# Side-chain changes in a minibinder against a Fido domain-containing protein

The target is a Fido domain-containing protein from *Candidatus* Chloroploca.

Target sequence: MHYLDATDLLIIHQALIEQFGGMPGITEAGFARLQAAAATPQQSMFEIDLYPDLASKIGALAYALIRGHPFSDGNKRVAVVALDLMATLNGARLTASNDEMYTLAIEAAEHRARAEVIAWVREHLMVTNA

Starting binder sequence: MTMEEALRQNMRFLERRAERTGDPDDIAYYEHTSRVLEEFLREFAEAERHGEERPTLETMLAFLRRRVERAGR

Predicted structure:
């Protein structure tokens, strides 16, 4: 299982700001929230993985980025890119378009619970042979 | 602001934090992120010398994919 760390997410954010605009940089408090979000897919309780499968791991990461708000701007876009990249790193592909994934991110910010985000990812995740 | 300038701005934040605190964790984050940035910029400079396009989200994602796979994370 391949994971994205806080450094990877910082690099994704800066590339998105360069391409699409927005406020660059991150504060100390924001970086702490970014580290917490990056650690989320590997969280355990009583030595049991809270997110045992790929869909739950990448859904939880995306949710943590959106609700944790580590950056001043672009958190939803970082979440969409991270969700897609982490799927690809682990031999899977999301069957949704970028627009559909961004709609999910908006809904996660507004009303979808973590479990609903994970369920959506599970419905749109396809294991690849590549 | 270029991607390189933006990335270096974040590096200055991490550097100053490591200097201020002296905390081993802060030093490790700075050193780790510095290595990743240098690796990215090296690959990017090589591409420019061969007439490749400037870094895009796609080239950055390809770089991160290779980096994560090499690290075995």
């Amino acid at each position: 299982m391949h994971y994205l760390d806080a450094t990877d997410l910082l690099i994704i954010h800066q590339a998105l700001i360069e391409q699409f605009g927005g406020m660059p940089g991150i504060t100390e408090a924001g970086f702490a929230r970014l580290q917490a979000a990056a650690a989320t897919p590997q969280q355990s309780m009583f030595e049991i993985d809270l997110y045992p499968d790929l869909a739950s791991k990448i859904g939880a990461l995306a949710y943590a980025l959106i609700r944790g708000h580590p950056f001043s701007d672009g958190n939803k876009r970082v979440a969409v890119v991270a969700l897609d990249l982490m799927a690809t790193l682990n031999g899977a592909r999301l069957t949704a378009s970028n627009d559909e994934m961004y709609t999910l991110a908006i809904e996660a910010a507004e009303h979808r619970a973590r479990a609903e985000v994970i369920a959506w990812v599970r419905e749109h995740l396809m294991v690849t042979n590549a | 602001m270029t991607m390189e300038e933006a990335l270096r701005q974040n590096m200055r934040f991490l550097e100053r934090r490591a200097e201020r605190t002296g905390d081993p964790d802060d030093i490790a984050y700075y050193e780790h992120t510095s290595r990743v940035l240098e690796e990215f910029l090296r690959e990017f400079a090589e591409a420019e010398r061969h007439g490749e396009e400037r870094p895009t989200l796609e080239t950055m994602l390809a770089f991160l994919r290779r980096r994560v796979e090499r690290a075995g994370r």

All structures and all effects on binding described here are computational predictions, unconfirmed by measurement.

## 1. Arg17Tyr

In the starting design, Arg17 on binder helix 1 forms a salt bridge with target Glu28. Changing it to tyrosine is predicted to be neutral and is not carried forward. The ring only grazes target Glu28, Ala32 and Gln35, which suggests that the salt bridge contributes little.

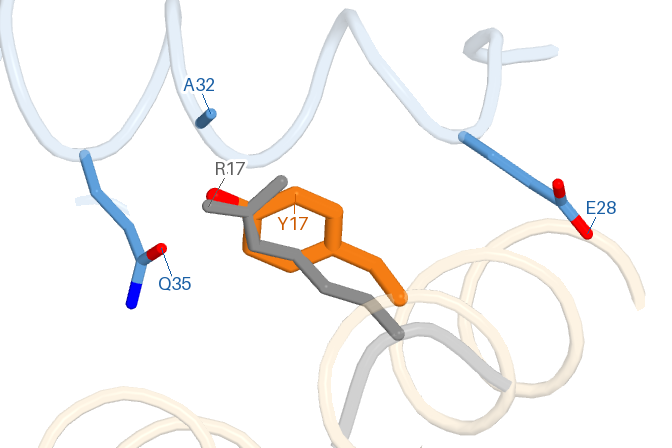
Arg17Tyr near target Glu28, Ala32 and Gln35, with the earlier binder superposed on the new pose, the old side chain gray, the new one orange and target residues blue. These views use one predicted model apiece and draw its polar contacts as dashes; the text goes by what most predictions agree on, which may be fewer bonds.

## 2. Leu64Ala

Leu64, on binder helix 3, sits against target Asp8, Ile11, Ile12 and Leu85. Shortening it to alanine is predicted to weaken binding, so leucine stays. The variant cannot be placed reliably on the target, plausibly because a methyl group is too small to cover this largely hydrophobic patch.

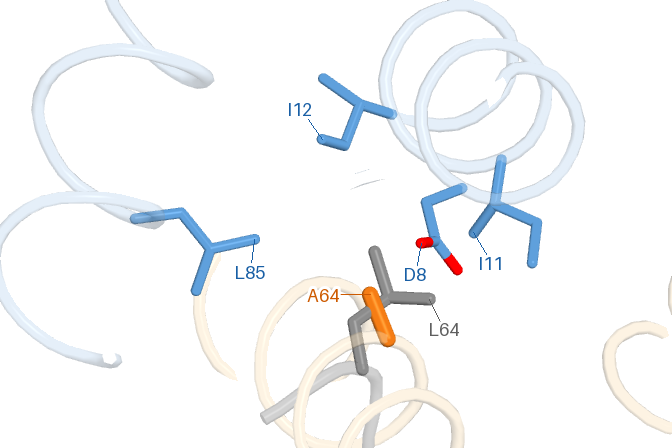
Leu64Ala with target Asp8, Ile11, Ile12 and Leu85.

## 3. Arg73Ala

The binder's C-terminal Arg73 makes backbone hydrogen bonds with target His2 and Tyr3 and a salt bridge with target Asp5. With alanine here, the design ranks about the same and is set aside. Ala73 has no persistent partner, while binder Phe13 gains contact with target Ile26. The terminal polar contacts appear dispensable, perhaps because a chain end is mobile.

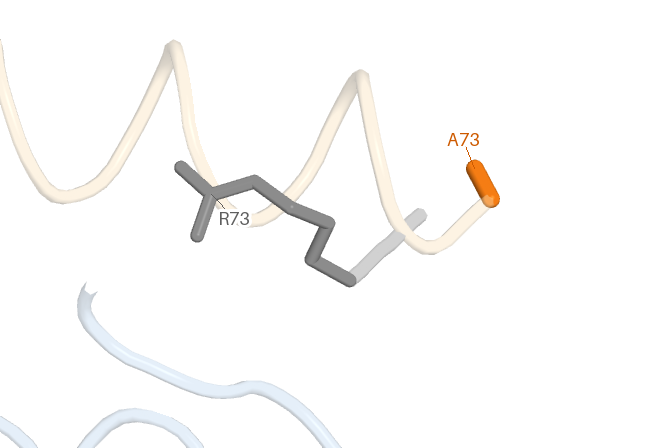
Arg73Ala, with the earlier binder superposed on the new pose and no target residue near enough to show.

## 4. Leu7Met

Methionine replaces Leu7, a helix 1 residue that rests against target Gln14. The change is expected to make little difference and is not kept. Met7 still meets Gln14 and also reaches target Ile11, but the added contact brings no computed advantage.

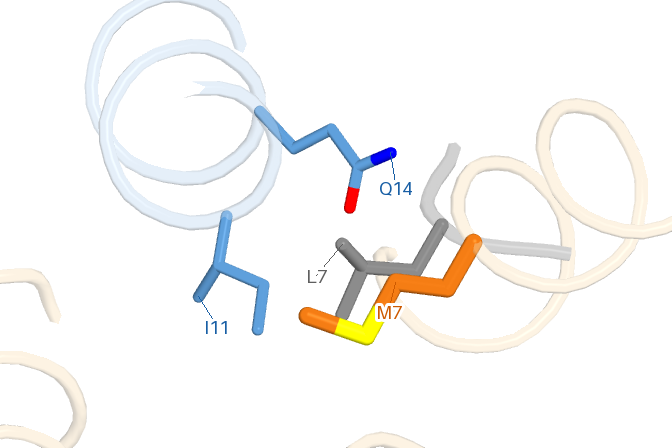
Leu7Met with target Ile11 and Gln14.

## 5. Pro55Gln

Pro55, at the start of binder helix 3, has no lasting contact with the target. Glutamine here is predicted to strengthen binding, and this becomes the best design so far. Gln55 lies against target Gln19, and neighboring binder Thr56 now meets target Ala15 and Glu18. Binder Phe13 gains target Ile26, while binder Leu61 loses target Val81. Replacing the rigid proline may let this end of the helix settle closer to the target.

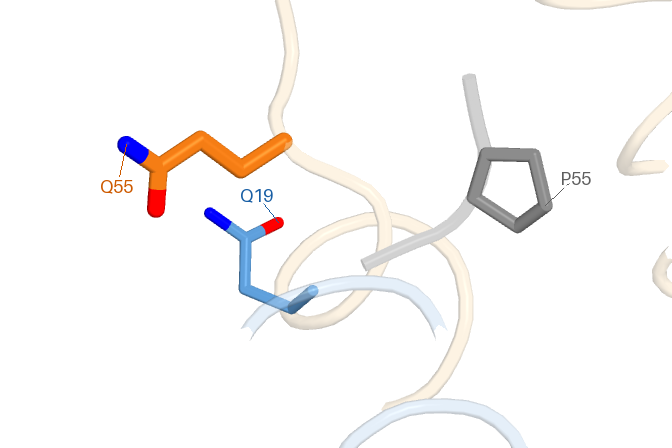
Pro55Gln with target Gln19, the earlier binder superposed on the new pose.

## 6. Thr33Tyr

Thr33, on binder helix 2, contacts target Thr7 and hydrogen-bonds to it. Tyrosine at this position is computed to be unfavorable and is not adopted. The model gives no dependable binding geometry. A likely cause is that the aromatic ring is too bulky for the space beside target Thr7.

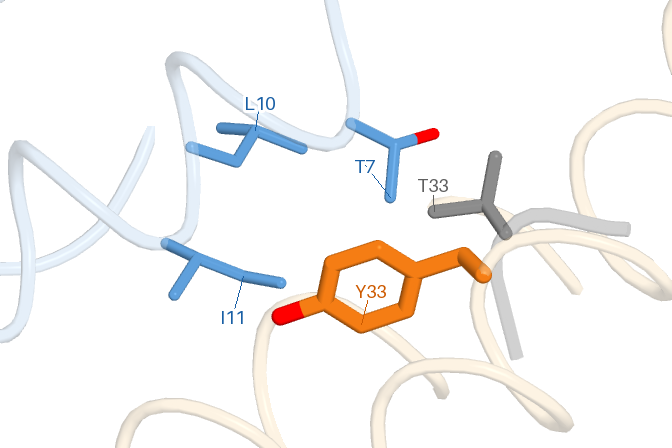
Thr33Tyr with target Thr7, Leu10 and Ile11.

## 7. Thr33Val/Arg65Lys

This design changes both Thr33, the partner of target Thr7, and Arg65, which leans on target Leu89 from helix 3. It ranks level with the best design so far, and neither change is kept. Lys65 preserves the Leu89 contact, while Val33 only brushes Thr7. Valine matches threonine in size but lacks its hydroxyl, so size may matter more at position 33 than the hydrogen bond.

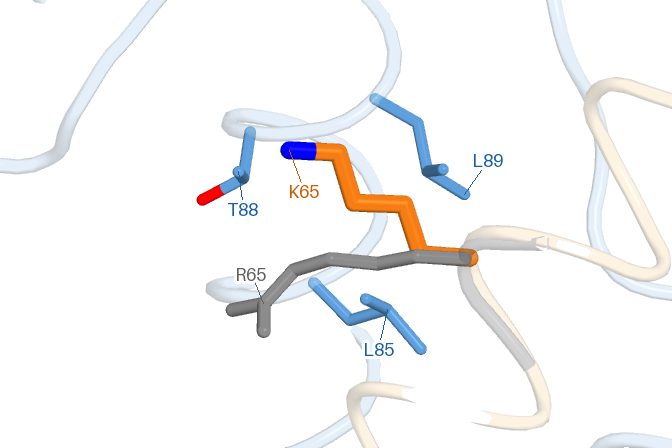
Arg65Lys with target Leu85, Thr88 and Leu89.

## 8. Leu64Lys/Arg73Lys

Binder Leu64 covers target Asp8, Ile11, Ile12 and Leu85, while Arg73 hydrogen-bonds with target His2 and Tyr3 and pairs with target Asp5 and Asp8. Lysine at both positions is predicted to be strongly deleterious, and the design is dropped. No well-defined complex emerges. The changes are not separated here, but the earlier tolerance of Arg73Ala points to position 64, where lysine would bury a charge among hydrophobic side chains.

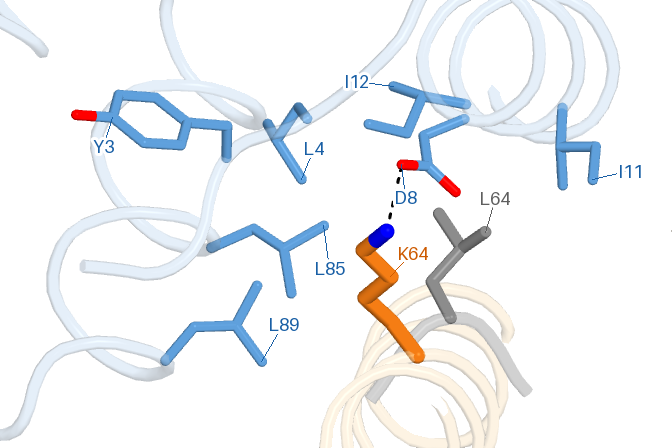
Leu64Lys with surrounding target residues, including Asp8, Ile11, Ile12 and Leu85.

## 9. Thr56His

Early in helix 3, binder Thr56 contacts target Ala15 and Glu18 and makes a backbone hydrogen bond to target Gln19. The histidine design ranks lower, so threonine is retained. His56 keeps only the Glu18 contact, and binder Phe13 loses target Ile26. The larger ring probably cannot sit as close to the target helix as threonine does.

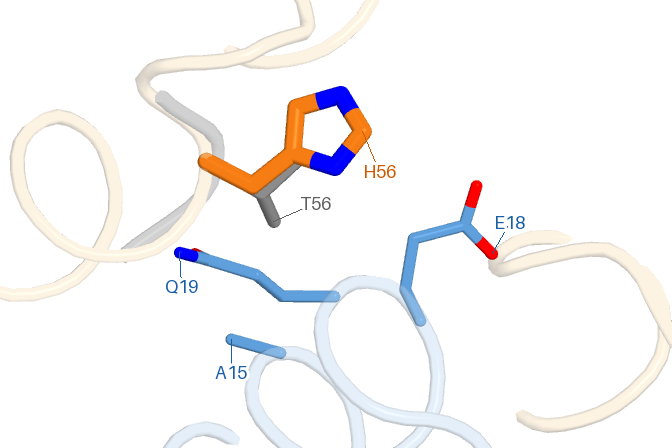
Thr56His with target Ala15, Glu18 and Gln19.

## 10. His32Asn/Gln55Glu

His32 on binder helix 2 lightly touches target Asp5 and Thr7, and binder Gln55 rests on target Gln19. Changing them to asparagine and glutamate is predicted to be neutral, and the pair is not carried forward. Asn32 has no regular partner, Glu55 only skims Gln19, and binder Arg65 gains a hydrogen bond to target Thr88. The predicted benefit of Pro55Gln may therefore owe more to losing proline than to glutamine itself.

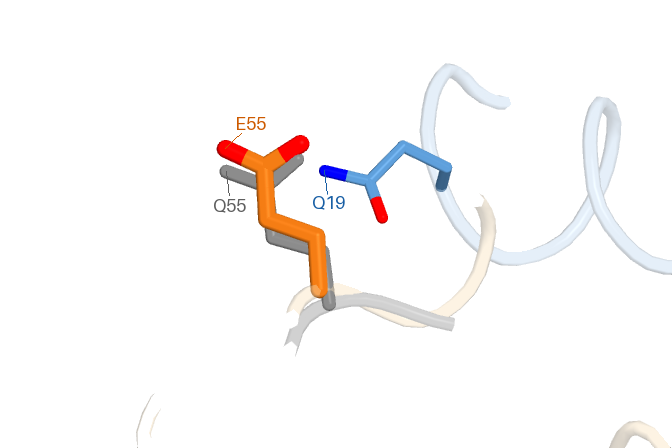
Gln55Glu with target Gln19.

## 11. Arg67His/Arg73Val

Binder Arg67, on helix 3, and the terminal Arg73 both form salt bridges with target Asp5 and Asp8, and Arg73 also hydrogen-bonds with target His2 and Tyr3. Replacing them with histidine and valine is expected neither to help nor to hurt, and both arginines stay. His67 has marginal contact with target Asp8, as does Val73 with target Met1 and His2, and binder Phe63 loses target Ile11. These salt bridges seem to add little, possibly because water competes for the charges.

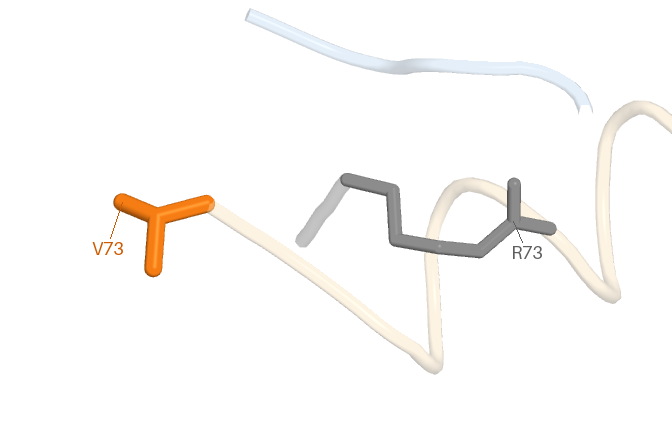
Arg73Val, with the earlier binder superposed on the new pose and no target residue within drawing range.

## 12. Leu57Phe/Phe63Gln

On helix 3, binder Leu57 nestles among target Ala15, Leu16, Gln19 and Phe20, and binder Phe63 lies against target Ile11. The double change is predicted to weaken binding greatly and is discarded. The binder's position becomes uncertain. Phenylalanine may overfill the site of Leu57, or glutamine may remove useful hydrophobic cover from target Ile11, and this design cannot distinguish the two.

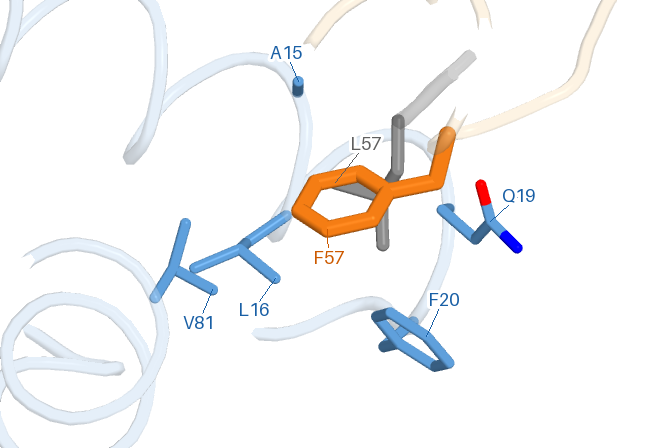
Leu57Phe with target Ala15, Leu16, Gln19, Phe20 and Val81.

## 13. Asn10His/Leu61Asp

Asn10 on binder helix 1 makes only glancing contact with target Leu10, Gln14, Gly25 and Ile26, while Leu61 on helix 3 rests against target Leu85. With histidine and aspartate in their places, the design ranks far higher and becomes the best design so far.

His10 fits against target Leu10 and Phe31, whereas Asp61 scarcely reaches Leu85. Binder Leu7, Leu37 and Phe44 gain contacts with target Leu10, Thr7 and Glu18, respectively. Binder Phe13 loses target Ile26, and Thr33 loses its hydrogen bond to target Thr7. The histidine ring may fill space that asparagine leaves open, but contacts shift widely and neither change can be credited alone.

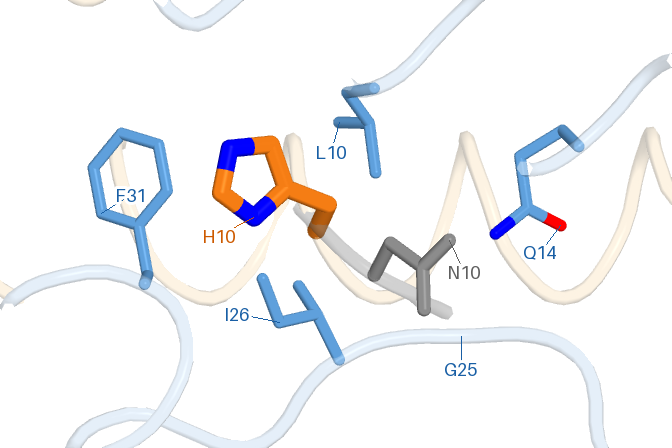
Asn10His with target Leu10, Gln14, Gly25, Ile26 and Phe31.

## 14. Met3Lys/Tyr29Glu

Met3 on binder helix 1 lies along target Gln14 and Glu18, and Tyr29 on helix 2 contacts target Phe31. Introducing lysine and glutamate is computed to be highly unfavorable, and the pair is rejected. No reliable arrangement of the complex is found. Each change puts a charge where an uncharged side chain meets the target, so this design alone cannot assign the cause.

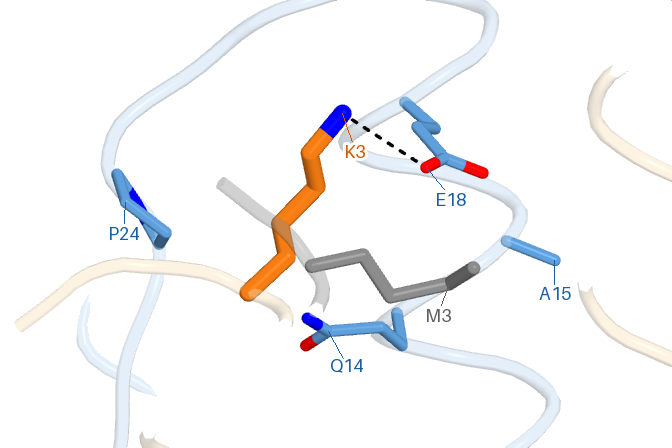
Met3Lys with target Gln14, Ala15, Glu18 and Pro24.

## 15. Tyr29Glu/Val68Ala

The change at Tyr29, beside target Phe31, is now paired with shortening Val68, which meets target His2 and Leu89 from helix 3. The predicted effect is neutral, and the best design so far stands. Glu29 keeps the Phe31 contact and hydrogen-bonds to target Gln35. Ala68 still touches Leu89 and makes a backbone hydrogen bond to His2. Binder His10 gains target Ile26, and Arg73 loses its salt bridge with target Asp8. Glutamate thus seems tolerated at position 29, casting suspicion on Met3Lys in the previous design.

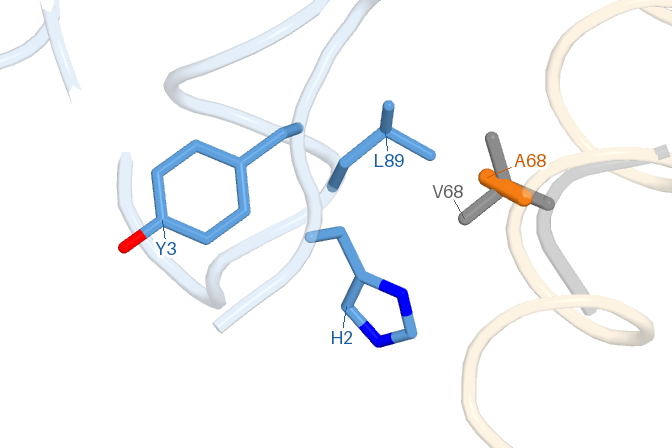
Val68Ala with target His2, Tyr3 and Leu89.

## 16. Leu14Met/Tyr29Glu

Both binder positions face target Phe31, which Tyr29 contacts fully and Leu14, on helix 1, only faintly. Together the changes are predicted to be beneficial, and this becomes the best design so far. Met14 now rests on Phe31, and Glu29 hydrogen-bonds to target Gln35. Binder His10 gains target Ile26, and binder His32 and Thr33 hydrogen-bond to target Asp5 and Thr7, respectively. Arg73 loses a backbone hydrogen bond to target His2 and its salt bridge with target Asp8.

Flexible methionine may take over the covering of Phe31 while glutamate supplies a polar contact. Leu14Met is not tested alone, so the gain belongs to the pair.

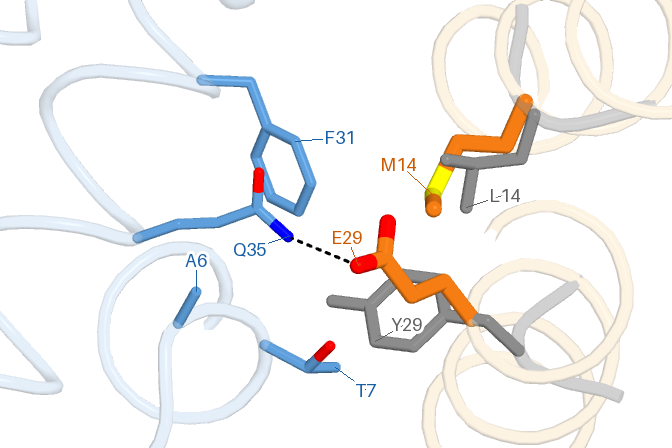
Leu14Met and Tyr29Glu with target Ala6, Thr7, Phe31 and Gln35.

## 17. Met3Lys

Binder Met3, still lying along target Gln14 and Glu18, is changed to lysine on its own. This is expected to hurt binding severely, and methionine is kept. The binder again lacks a trustworthy placement, supporting Met3Lys as the main liability in design 14. Although lysine might be expected to pair with target Glu18, the site appears to prefer an uncharged side chain that can lie against the nonpolar stems of Gln14 and Glu18.

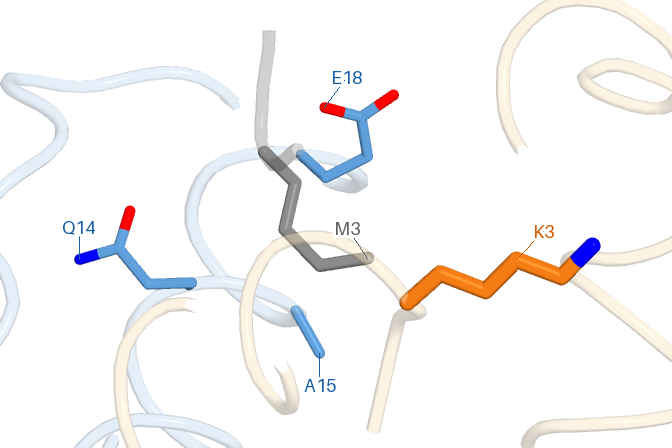
Met3Lys with target Gln14, Ala15 and Glu18, the variant superposed on the earlier design's pose.

## The resulting design and what the target favors

The best design overall is design 16, which carries Asn10His/Leu14Met/Tyr29Glu/Pro55Gln/Leu61Asp. It ranks far higher than the starting design, and its interface is predicted with confidence.

Final binder sequence: MTMEEALRQHMRFMERRAERTGDPDDIAEYEHTSRVLEEFLREFAEAERHGEERQTLETMDAFLRRRVERAGR

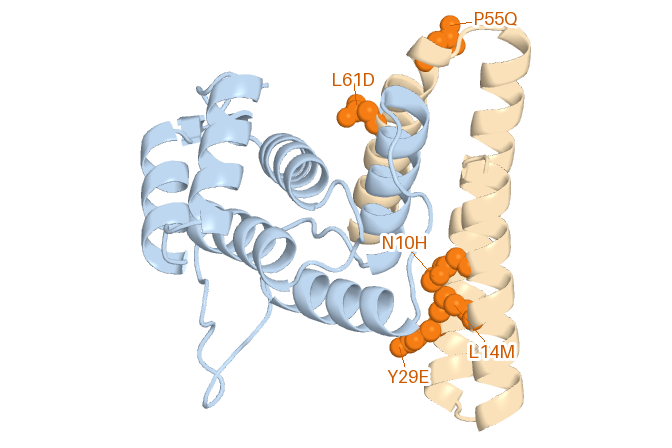
The final complex, with the target pale blue, the binder pale orange and side chains that differ from the start as orange spheres.

The predictions favor a hydrophobic face on binder helix 3, where Leu57, Met60, Phe63 and Leu64 cover target Ile11, Ile12, Ala15, Leu16, Phe20 and Leu85. Position 64 suits a leucine-sized nonpolar side chain, position 56 a compact one such as threonine, and position 55 glutamine or possibly glutamate in place of proline.

On helix 1, they favor methionine at position 3, with His10 and Met14 against target Phe31. The computed gains at positions 10 and 14 come with Asp61 and Glu29, respectively, so these are best treated as pairs. On helix 2, position 33 suits a small residue beside target Thr7.

The predictions argue against lysine at position 3, alanine and probably lysine at 64, rings at 33 or 56, and the combination Leu57Phe/Phe63Gln. The salt bridges of binder Arg17, Arg67 and Arg73 can be given up at little predicted cost. In these models, the target appears to reward closely fitted side chains more than charge pairing.